# Side-chain swaps in an antibody Fv against SarZ

A glutamate on a helix of the HTH-type transcriptional regulator SarZ marked the site addressed by this antibody Fv. Further acidic residues lay just beyond a short loop. All structures and binding changes described here were predicted by computation, not observed in experiments.

Target sequence: MKDQLQISQQVCFPVYVFAKEIISHYRPLLEELKLTYPQYLVMMVLWEYETQTVNQLGEKLKLDSGTLTPLLKRMEQKDFVSRVRSKVDERSVNISLTEKGKALKNKAACIPNQLMESMEVSTEDLLVLKNIITKILNK

Starting design: VH: EVQLVESGGGLVQPGGSLRLSCAASGLTISNYFMRWVRQAPGKGLEWVSLISPSGRTYYADSVKGRFIISRHNSKNILYLQMNSLRAEDTAVYFCARINYPTLTDVWGQGTAVTVSA VL: DIQLTQSPSFLSASVGDRVTITCRASQGSIYNVAWYQQKPGRAPKLLIYAATYLQSGVPSRFSGSGSGTVFTLTISSLQPEDFATYYCQQRDKHRLTFGQGTKLEIK

Modelled complex:
Amino acid sequence: MKDQLQISQQVCFPVYVFAKEIISHYRPLLEELKLTYPQYLVMMVLWEYETQTVNQLGEKLKLDSGTLTPLLKRMEQKDFVSRVRSKVDERSVNISLTEKGKALKNKAACIPNQLMESMEVSTEDLLVLKNIITKILNK
Amino acid sequence: EVQLVESGGGLVQPGGSLRLSCAASGLTISNYFMRWVRQAPGKGLEWVSLISPSGRTYYADSVKGRFIISRHNSKNILYLQMNSLRAEDTAVYFCARINYPTLTDVWGQGTAVTVSA
Amino acid sequence: DIQLTQSPSFLSASVGDRVTITCRASQGSIYNVAWYQQKPGRAPKLLIYAATYLQSGVPSRFSGSGSGTVFTLTISSLQPEDFATYYCQQRDKHRLTFGQGTKLEIK
Repeated sequence: MKDQLQISQQVCFPVYVFAKEIISHYRPLLEELKLTYPQYLVMMVLWEYETQTVNQLGEKLKLDSGTLTPLLKRMEQKDFVSRVRSKVDERSVNISLTEKGKALKNKAACIPNQLMESMEVSTEDLLVLKNIITKILNK
Repeated sequence: EVQLVESGGGLVQPGGSLRLSCAASGLTISNYFMRWVRQAPGKGLEWVSLISPSGRTYYADSVKGRFIISRHNSKNILYLQMNSLRAEDTAVYFCARINYPTLTDVWGQGTAVTVSA
Repeated sequence: DIQLTQSPSFLSASVGDRVTITCRASQGSIYNVAWYQQKPGRAPKLLIYAATYLQSGVPSRFSGSGSGTVFTLTISSLQPEDFATYYCQQRDKHRLTFGQGTKLEIK
């Protein structure tokens, strides 16, 4: 007899599991680059937009400054980014790539397809999923 | 700007060997799933082989054990070593990056292989 | 394992006609059907992926539908440049399977 509290009837539980699986499949790929998944997300924003404030990163990545500040400090210690106080607003910190951080983009170029290979999920399936999720999140 | 160019096709006798090459420009082949697809004269398309970004290889049953897909990453060249060739291997051979939907397909113009006595 | 059978194998139609090409899988699974157009002496061109999604740059008169084992490509108003051979294709893990093709001639 079906029960709405049964785990097999849940929509949200598969989404939760899938999110964790994505991160776990990234882990061995990102270890080659000395990056955690949140650090990789920051790198992707900086490869696209170059310089960002902590608030701008937080808006793009849906992370608060309490999470971002220690993460960016660790990335600075690895020489992937530099943190420079803004000349225009000294309460704002600009985050930009070092030469090491810029060069890392070339090493990361294979990661998207390697992730697809590791997860054994087609890009077609992920596109459909992205379209559904984006529609839900943009209400 | 993104281009694949096949070469190495020709006439060969049954039982012979050929190595096809596919030179890539504007893309790095080790980042993608790269494939060979063939088309016999007047016939449809037939998938032949795949090499994954990690270097794993896969083959159609009709060529397994006779053909070897490989690549040279620093030269950015995809290869198809064809051994023990048969008349039914006669075809135009295309190399391709088939990576939809995230990227458009890239196909070469093909190289012709004829296997006859 | 999976075979794709297209019907018809040959189709003759006039400019402005609505044409439909059917692709039937011998079994199984199924949302990964793509449609390709190939003109003589050219490499194939992707039109439709994941059964229903139009590839960027492809005219909107092309559409795909279907589920399960039967899929269709529709051209809503045939144009002279649509003269070509059309292939359905399925990806099953690492294998690609193509249908035998449908040759479309415009009269």

HC and LC denote the binder's heavy and light chains, each numbered sequentially. Residues without either label belong to the target. At the start, HC CDR-H2 held the glutamate, E117, while the LC faced E124, D125 and L127. Each step was made on the working design, the best one up to that point.

## 1. HC position 54

For binding to the target, S to G at HC position 54 was predicted to be very harmful. In CDR-H2, HC S54 had hydrogen-bonded to E117 through both backbone and side chain. The glycine variant gave no reliable pose, perhaps because it lacked the hydroxyl and loosened the loop. Serine stayed.

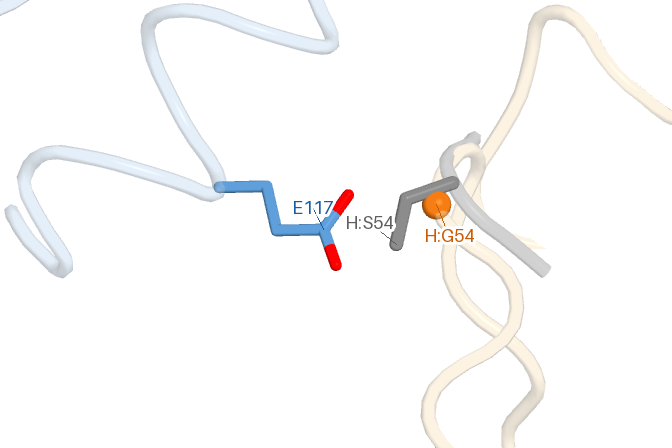
HC S to G at position 54 beside E117, with the old side chain in gray, the new in orange and target residues in blue. Only one of the repeated predictions is pictured each time, with dashes for its possible hydrogen bonds; the text counts only contacts that most of the models share.

## 2. HC position 99

With N to H at HC position 99, the binder was expected to bind worse. HC N99, in CDR-H3, had only grazed N113 and T123. The histidine variant could not be placed with confidence, so a poor fit of the larger ring remained conjecture. The swap was dropped.

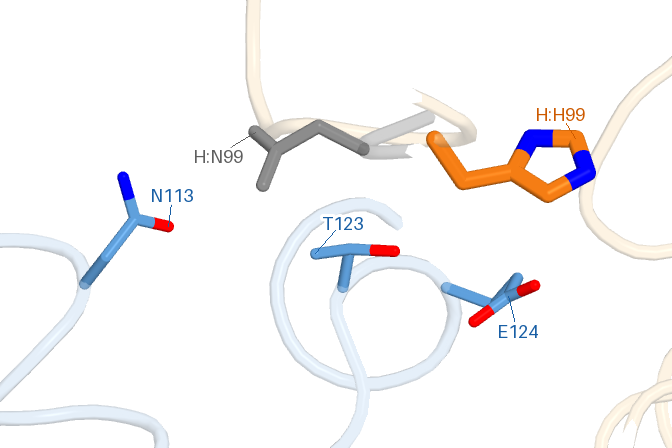
HC N to H at position 99, with N113, T123 and E124.

## 3. HC position 100

The sequence containing Y to H at HC position 100 was modelled as binding far more loosely. HC Y100 had rested against E124, and the variant yielded no dependable pose. The smaller, more polar imidazole may have been a poor substitute for tyrosine's broad packing surface. Tyrosine was retained.

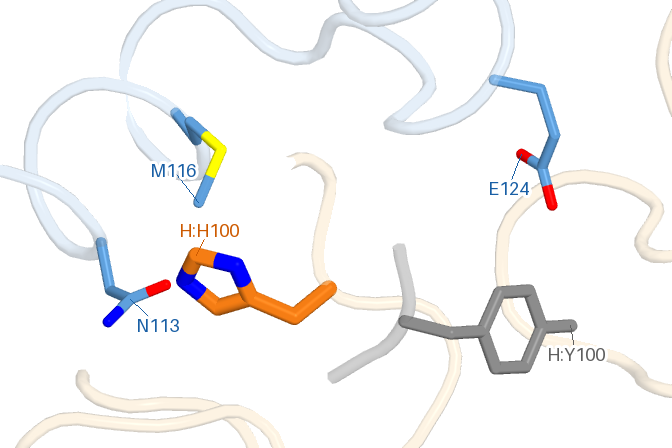
HC Y to H at position 100, with N113, M116 and E124.

## 4. HC position 56 and LC position 53

The form with R to S at HC position 56 and Y to Q at LC position 53 was predicted to perform far worse than the working design. HC R56 had brushed E117, and LC Y53 had brushed V128 and N131. No trustworthy pose emerged. Losing a positive charge near E117 or an aromatic ring in CDR-L2 could have mattered, but the effects were inseparable. Neither swap was kept.

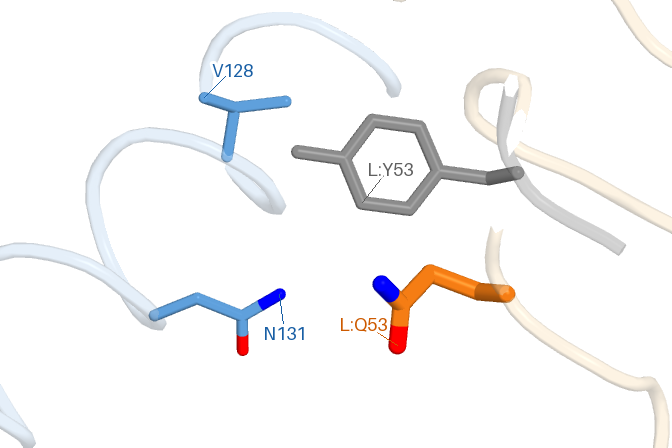
LC Y to Q at position 53, with V128 and N131.

## 5. HC positions 99 and 102

Together, N to D at HC position 99 and T to V at HC position 102 were essentially inconsequential for predicted binding. HC D99 still grazed N113 but no longer T123, which HC V102 now touched lightly. LC Y53 gained packing on L127. Both swaps roughly preserved side-chain shape, which may explain the tolerance. The working design was unchanged.

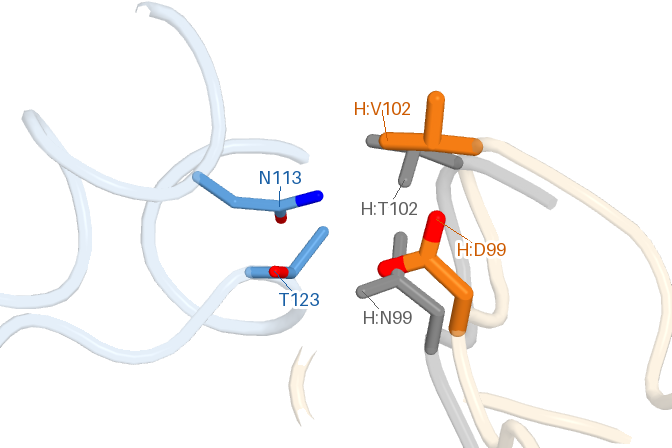
HC N to D at position 99 and T to V at position 102, with N113 and T123.

## 6. LC position 32

With N to D at LC position 32, the binder was expected to bind better. In CDR-L1, LC N32 had made only glancing contact with S122 and E124. The aspartate packed on T123 and hydrogen-bonded to its backbone and side chain. Elsewhere, HC Y100 settled against M116 and LC Y53 against L127.

Adding an acid near E124 and D125 might seem unfavorable. However, T123 began a helix, where exposed backbone NH groups commonly welcome a carboxylate, and this probably outweighed the repulsion. The variant became the working design.

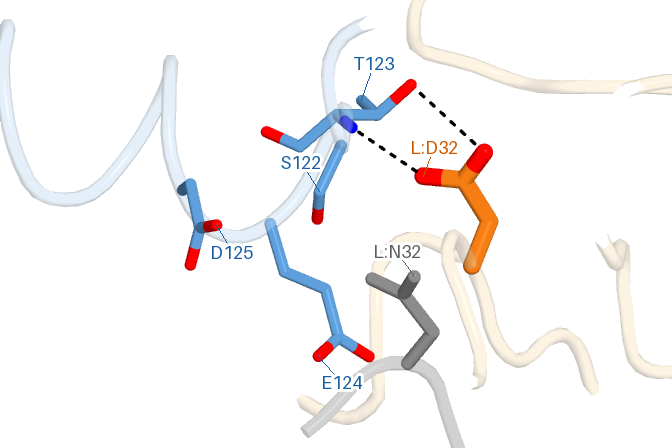
LC N to D at position 32, with S122, T123, E124 and D125.

## 7. HC position 54 and LC position 31

The sequence containing S to T at HC position 54 and Y to R at LC position 31 was modelled as binding more tightly. HC T54 preserved serine's hydrogen bonds to E117 and added packing on Q114 and E117, consistent with its extra methyl group.

LC Y31 had lain against V121 and S122, with its backbone hydrogen-bonded to S122. The arginine packed on S122 and E124 and formed a salt bridge with D125, complementing this acidic patch. Either swap could have supplied the gain, and both were carried forward.

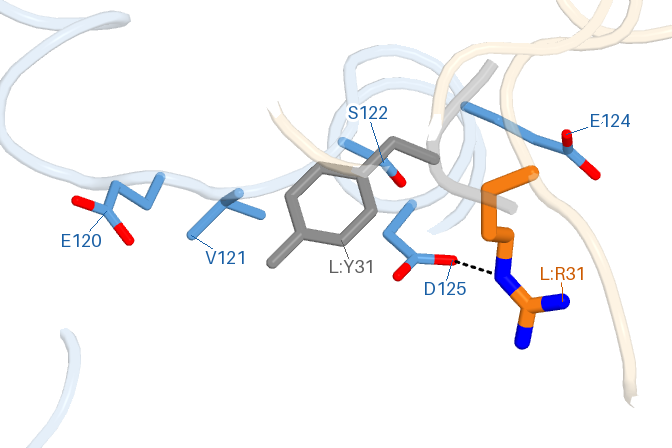
LC Y to R at position 31, with E120, V121, S122, E124 and D125.

## 8. HC positions 52 and 101

The form with S to T at HC position 52 and P to L at HC position 101 was predicted to perform worse than the working design. HC T52 packed on and hydrogen-bonded to E117, as serine had. HC P101 had by now only skimmed T123, whereas leucine reached P112 and M116.

Meanwhile, LC R31 and LC D32 lost their packing on S122, and the LC D32 backbone lost a hydrogen bond to E124. A weakened CDR-L1 grip may have offset the new hydrophobic contact. The pair was discarded.

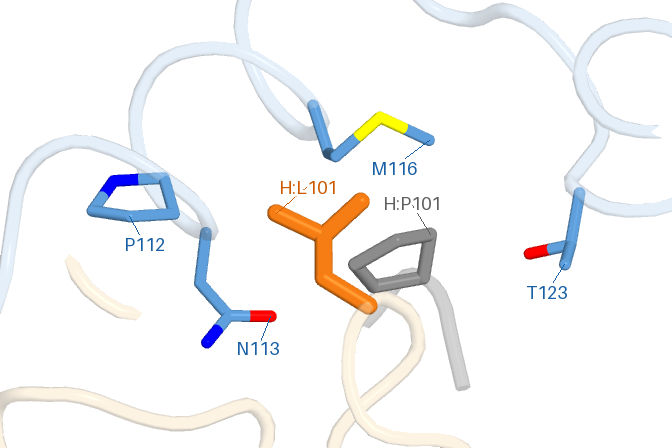
HC P to L at position 101, with P112, N113, M116 and T123.

## 9. HC position 99

For binding to the target, N to T at HC position 99 was computed to be harmful. In the working design, HC N99 now hydrogen-bonded to N113. Threonine barely reached that residue, suggesting that its shorter, branched side chain could not stand in for the amide. Asparagine stayed.

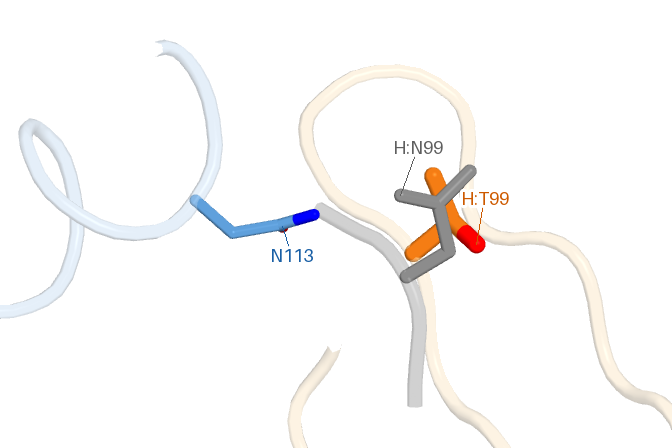
HC N to T at position 99, with N113.

## 10. HC position 101 and LC position 30

With P to L at HC position 101 and I to P at LC position 30, the binder was expected to bind better. Leucine again exchanged proline's faint contact with T123 for packing on the nonpolar P112 and M116. The HC Y100 backbone and LC R91 gained hydrogen bonds to T123, while the HC N31 backbone lost one to N113.

Neither residue at LC position 30 touched the target steadily, though proline may have stiffened CDR-L1. The leucine had also been present in step 8, so its companion swap appeared to matter, but its own contribution was never isolated. Both swaps entered the working design.

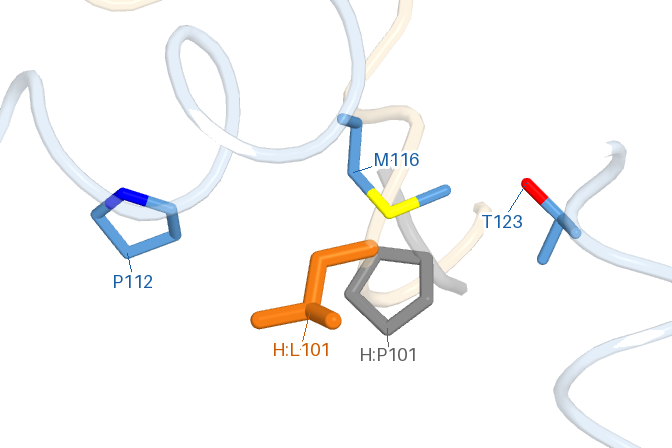
HC P to L at position 101, with P112, M116 and T123.

## 11. HC position 52 and LC position 29

The sequence containing S to T at HC position 52 and S to I at LC position 29 was modelled as binding far more loosely. HC T52 kept serine's contacts with E117, and LC position 29 made no lasting contact before or after, so local contacts did not explain the result.

HC L103 gained packing on L127, but HC P53 left Q114, LC R31 left S122, and the HC Y100 backbone lost its bond to T123. HC T52 had also featured in step 8, making it suspect, although it was never tested alone. Neither swap was adopted.

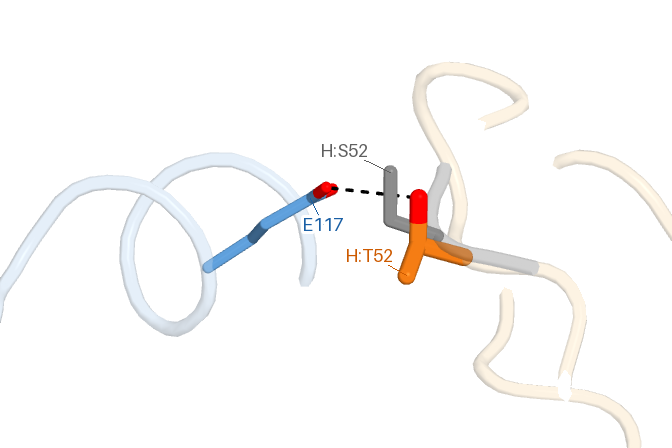
HC S to T at position 52, with E117.

## 12. HC position 99

The form with N to G at HC position 99 was predicted to perform worse than the working design. Glycine gave up the hydrogen bond to N113 and made no stable contact. The HC Y100 backbone lost its bonds to N113 and T123, and HC P53 left Q114.

HC L101 gained packing on T123 and L126, and the HC N31 backbone regained N113, apparently without compensating. Taken with the earlier variants, this suggested that a side chain shaped like asparagine helped position CDR-H3. The swap was rejected.

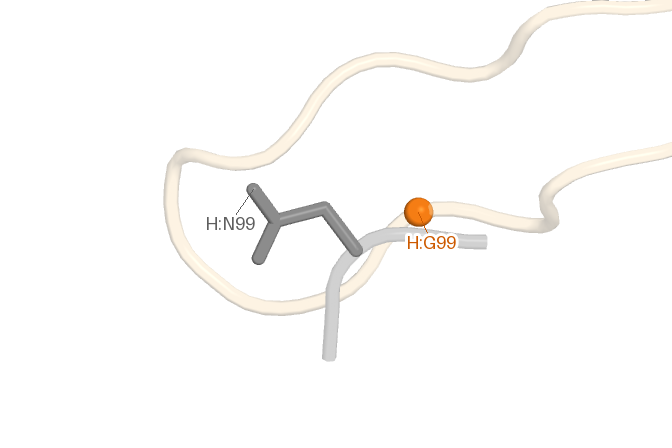
HC N to G at position 99, with the previous binder laid onto the new pose and no target residue near enough to be drawn.

## 13. HC position 103

For binding to the target, L to V at HC position 103 was computed to be harmful. Leucine had packed on T123, which the shorter valine scarcely reached. HC F33 and HC N99 lost their packing and hydrogen bond, respectively, with N113, and HC Y100 moved from M116 to P112. Backbone bonds formed from HC N31 to N113 and from HC L101 to T123, but leucine's reach seemed to seat the loop better. Leucine was retained.

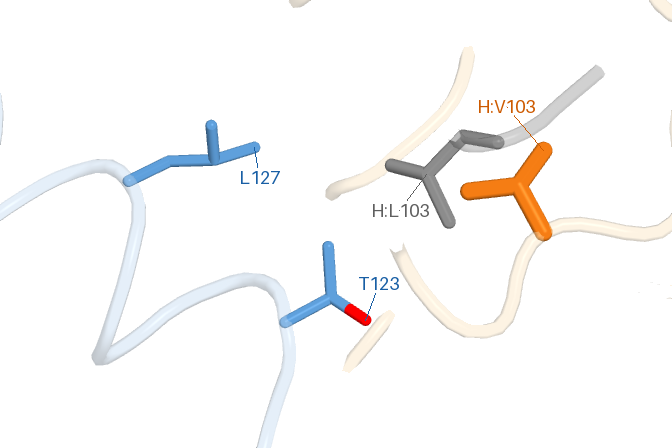
HC L to V at position 103, with T123 and L127.

## 14. HC position 102 and LC position 51

With T to V at HC position 102 and A to L at LC position 51, the binder was expected to bind worse. HC position 102 had no steady contact in either form. LC L51 reached E124, which alanine had not, placing a nonpolar group beside a charged one. The HC N31 backbone regained N113, but HC P53 left Q114 and HC L103 left T123.

HC V102 had been tolerated in step 5, which cast suspicion on the leucine, although the background differed. Both swaps were dropped.

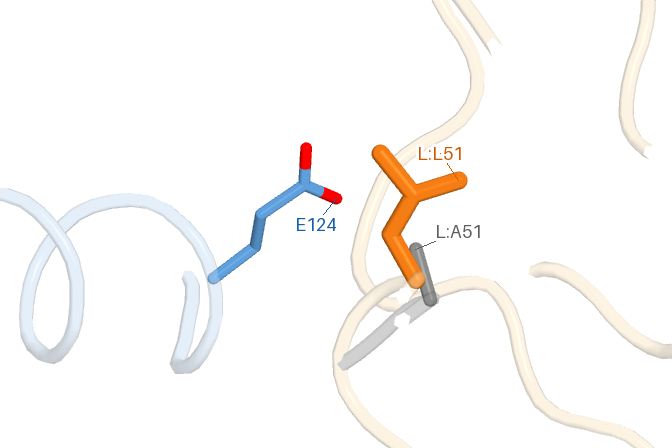
LC A to L at position 51, with E124.

## What the predictions favored at this site

The best design came from step 10. It carried HC T54 and L101 with LC P30, R31 and D32. It was predicted to bind far better than the start, with moderate confidence in its interface.

Final design: VH: EVQLVESGGGLVQPGGSLRLSCAASGLTISNYFMRWVRQAPGKGLEWVSLISPTGRTYYADSVKGRFIISRHNSKNILYLQMNSLRAEDTAVYFCARINYLTLTDVWGQGTAVTVSA VL: DIQLTQSPSFLSASVGDRVTITCRASQGSPRDVAWYQQKPGRAPKLLIYAATYLQSGVPSRFSGSGSGTVFTLTISSLQPEDFATYYCQQRDKHRLTFGQGTKLEIK

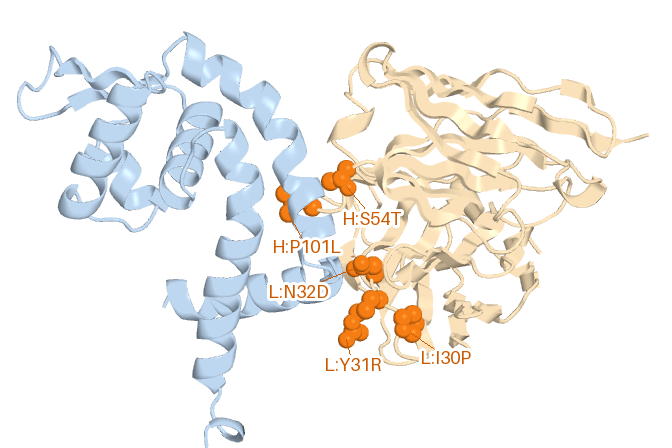
The whole final complex, with the target in pale blue, the binder in pale orange and side chains that differ from the start as orange spheres.

Around E117, the predictions favored small hydroxyl side chains, serine at HC position 52 and threonine or serine at HC position 54, with HC F33 and HC P53 packing alongside. In CDR-H3, they favored asparagine at HC position 99 facing N113, tyrosine at HC position 100 against M116, and leucine at HC position 103 against T123. Leucine at HC position 101 covered P112 and M116, but was favored only in company with LC P30.

At the start of the next helix, the best-supported feature was the carboxylate of LC D32 bonding to T123. Beside it, LC R31 paired with E124 and D125, while LC Y49 and LC Y53 covered L127.

The predictions disfavored glycine at HC position 54, histidine, threonine or glycine at HC position 99, histidine at HC position 100, and valine at HC position 103. Evidence from paired swaps also advised caution with threonine at HC position 52, isoleucine at LC position 29, leucine at LC position 51, and removal of HC R56 or LC Y53.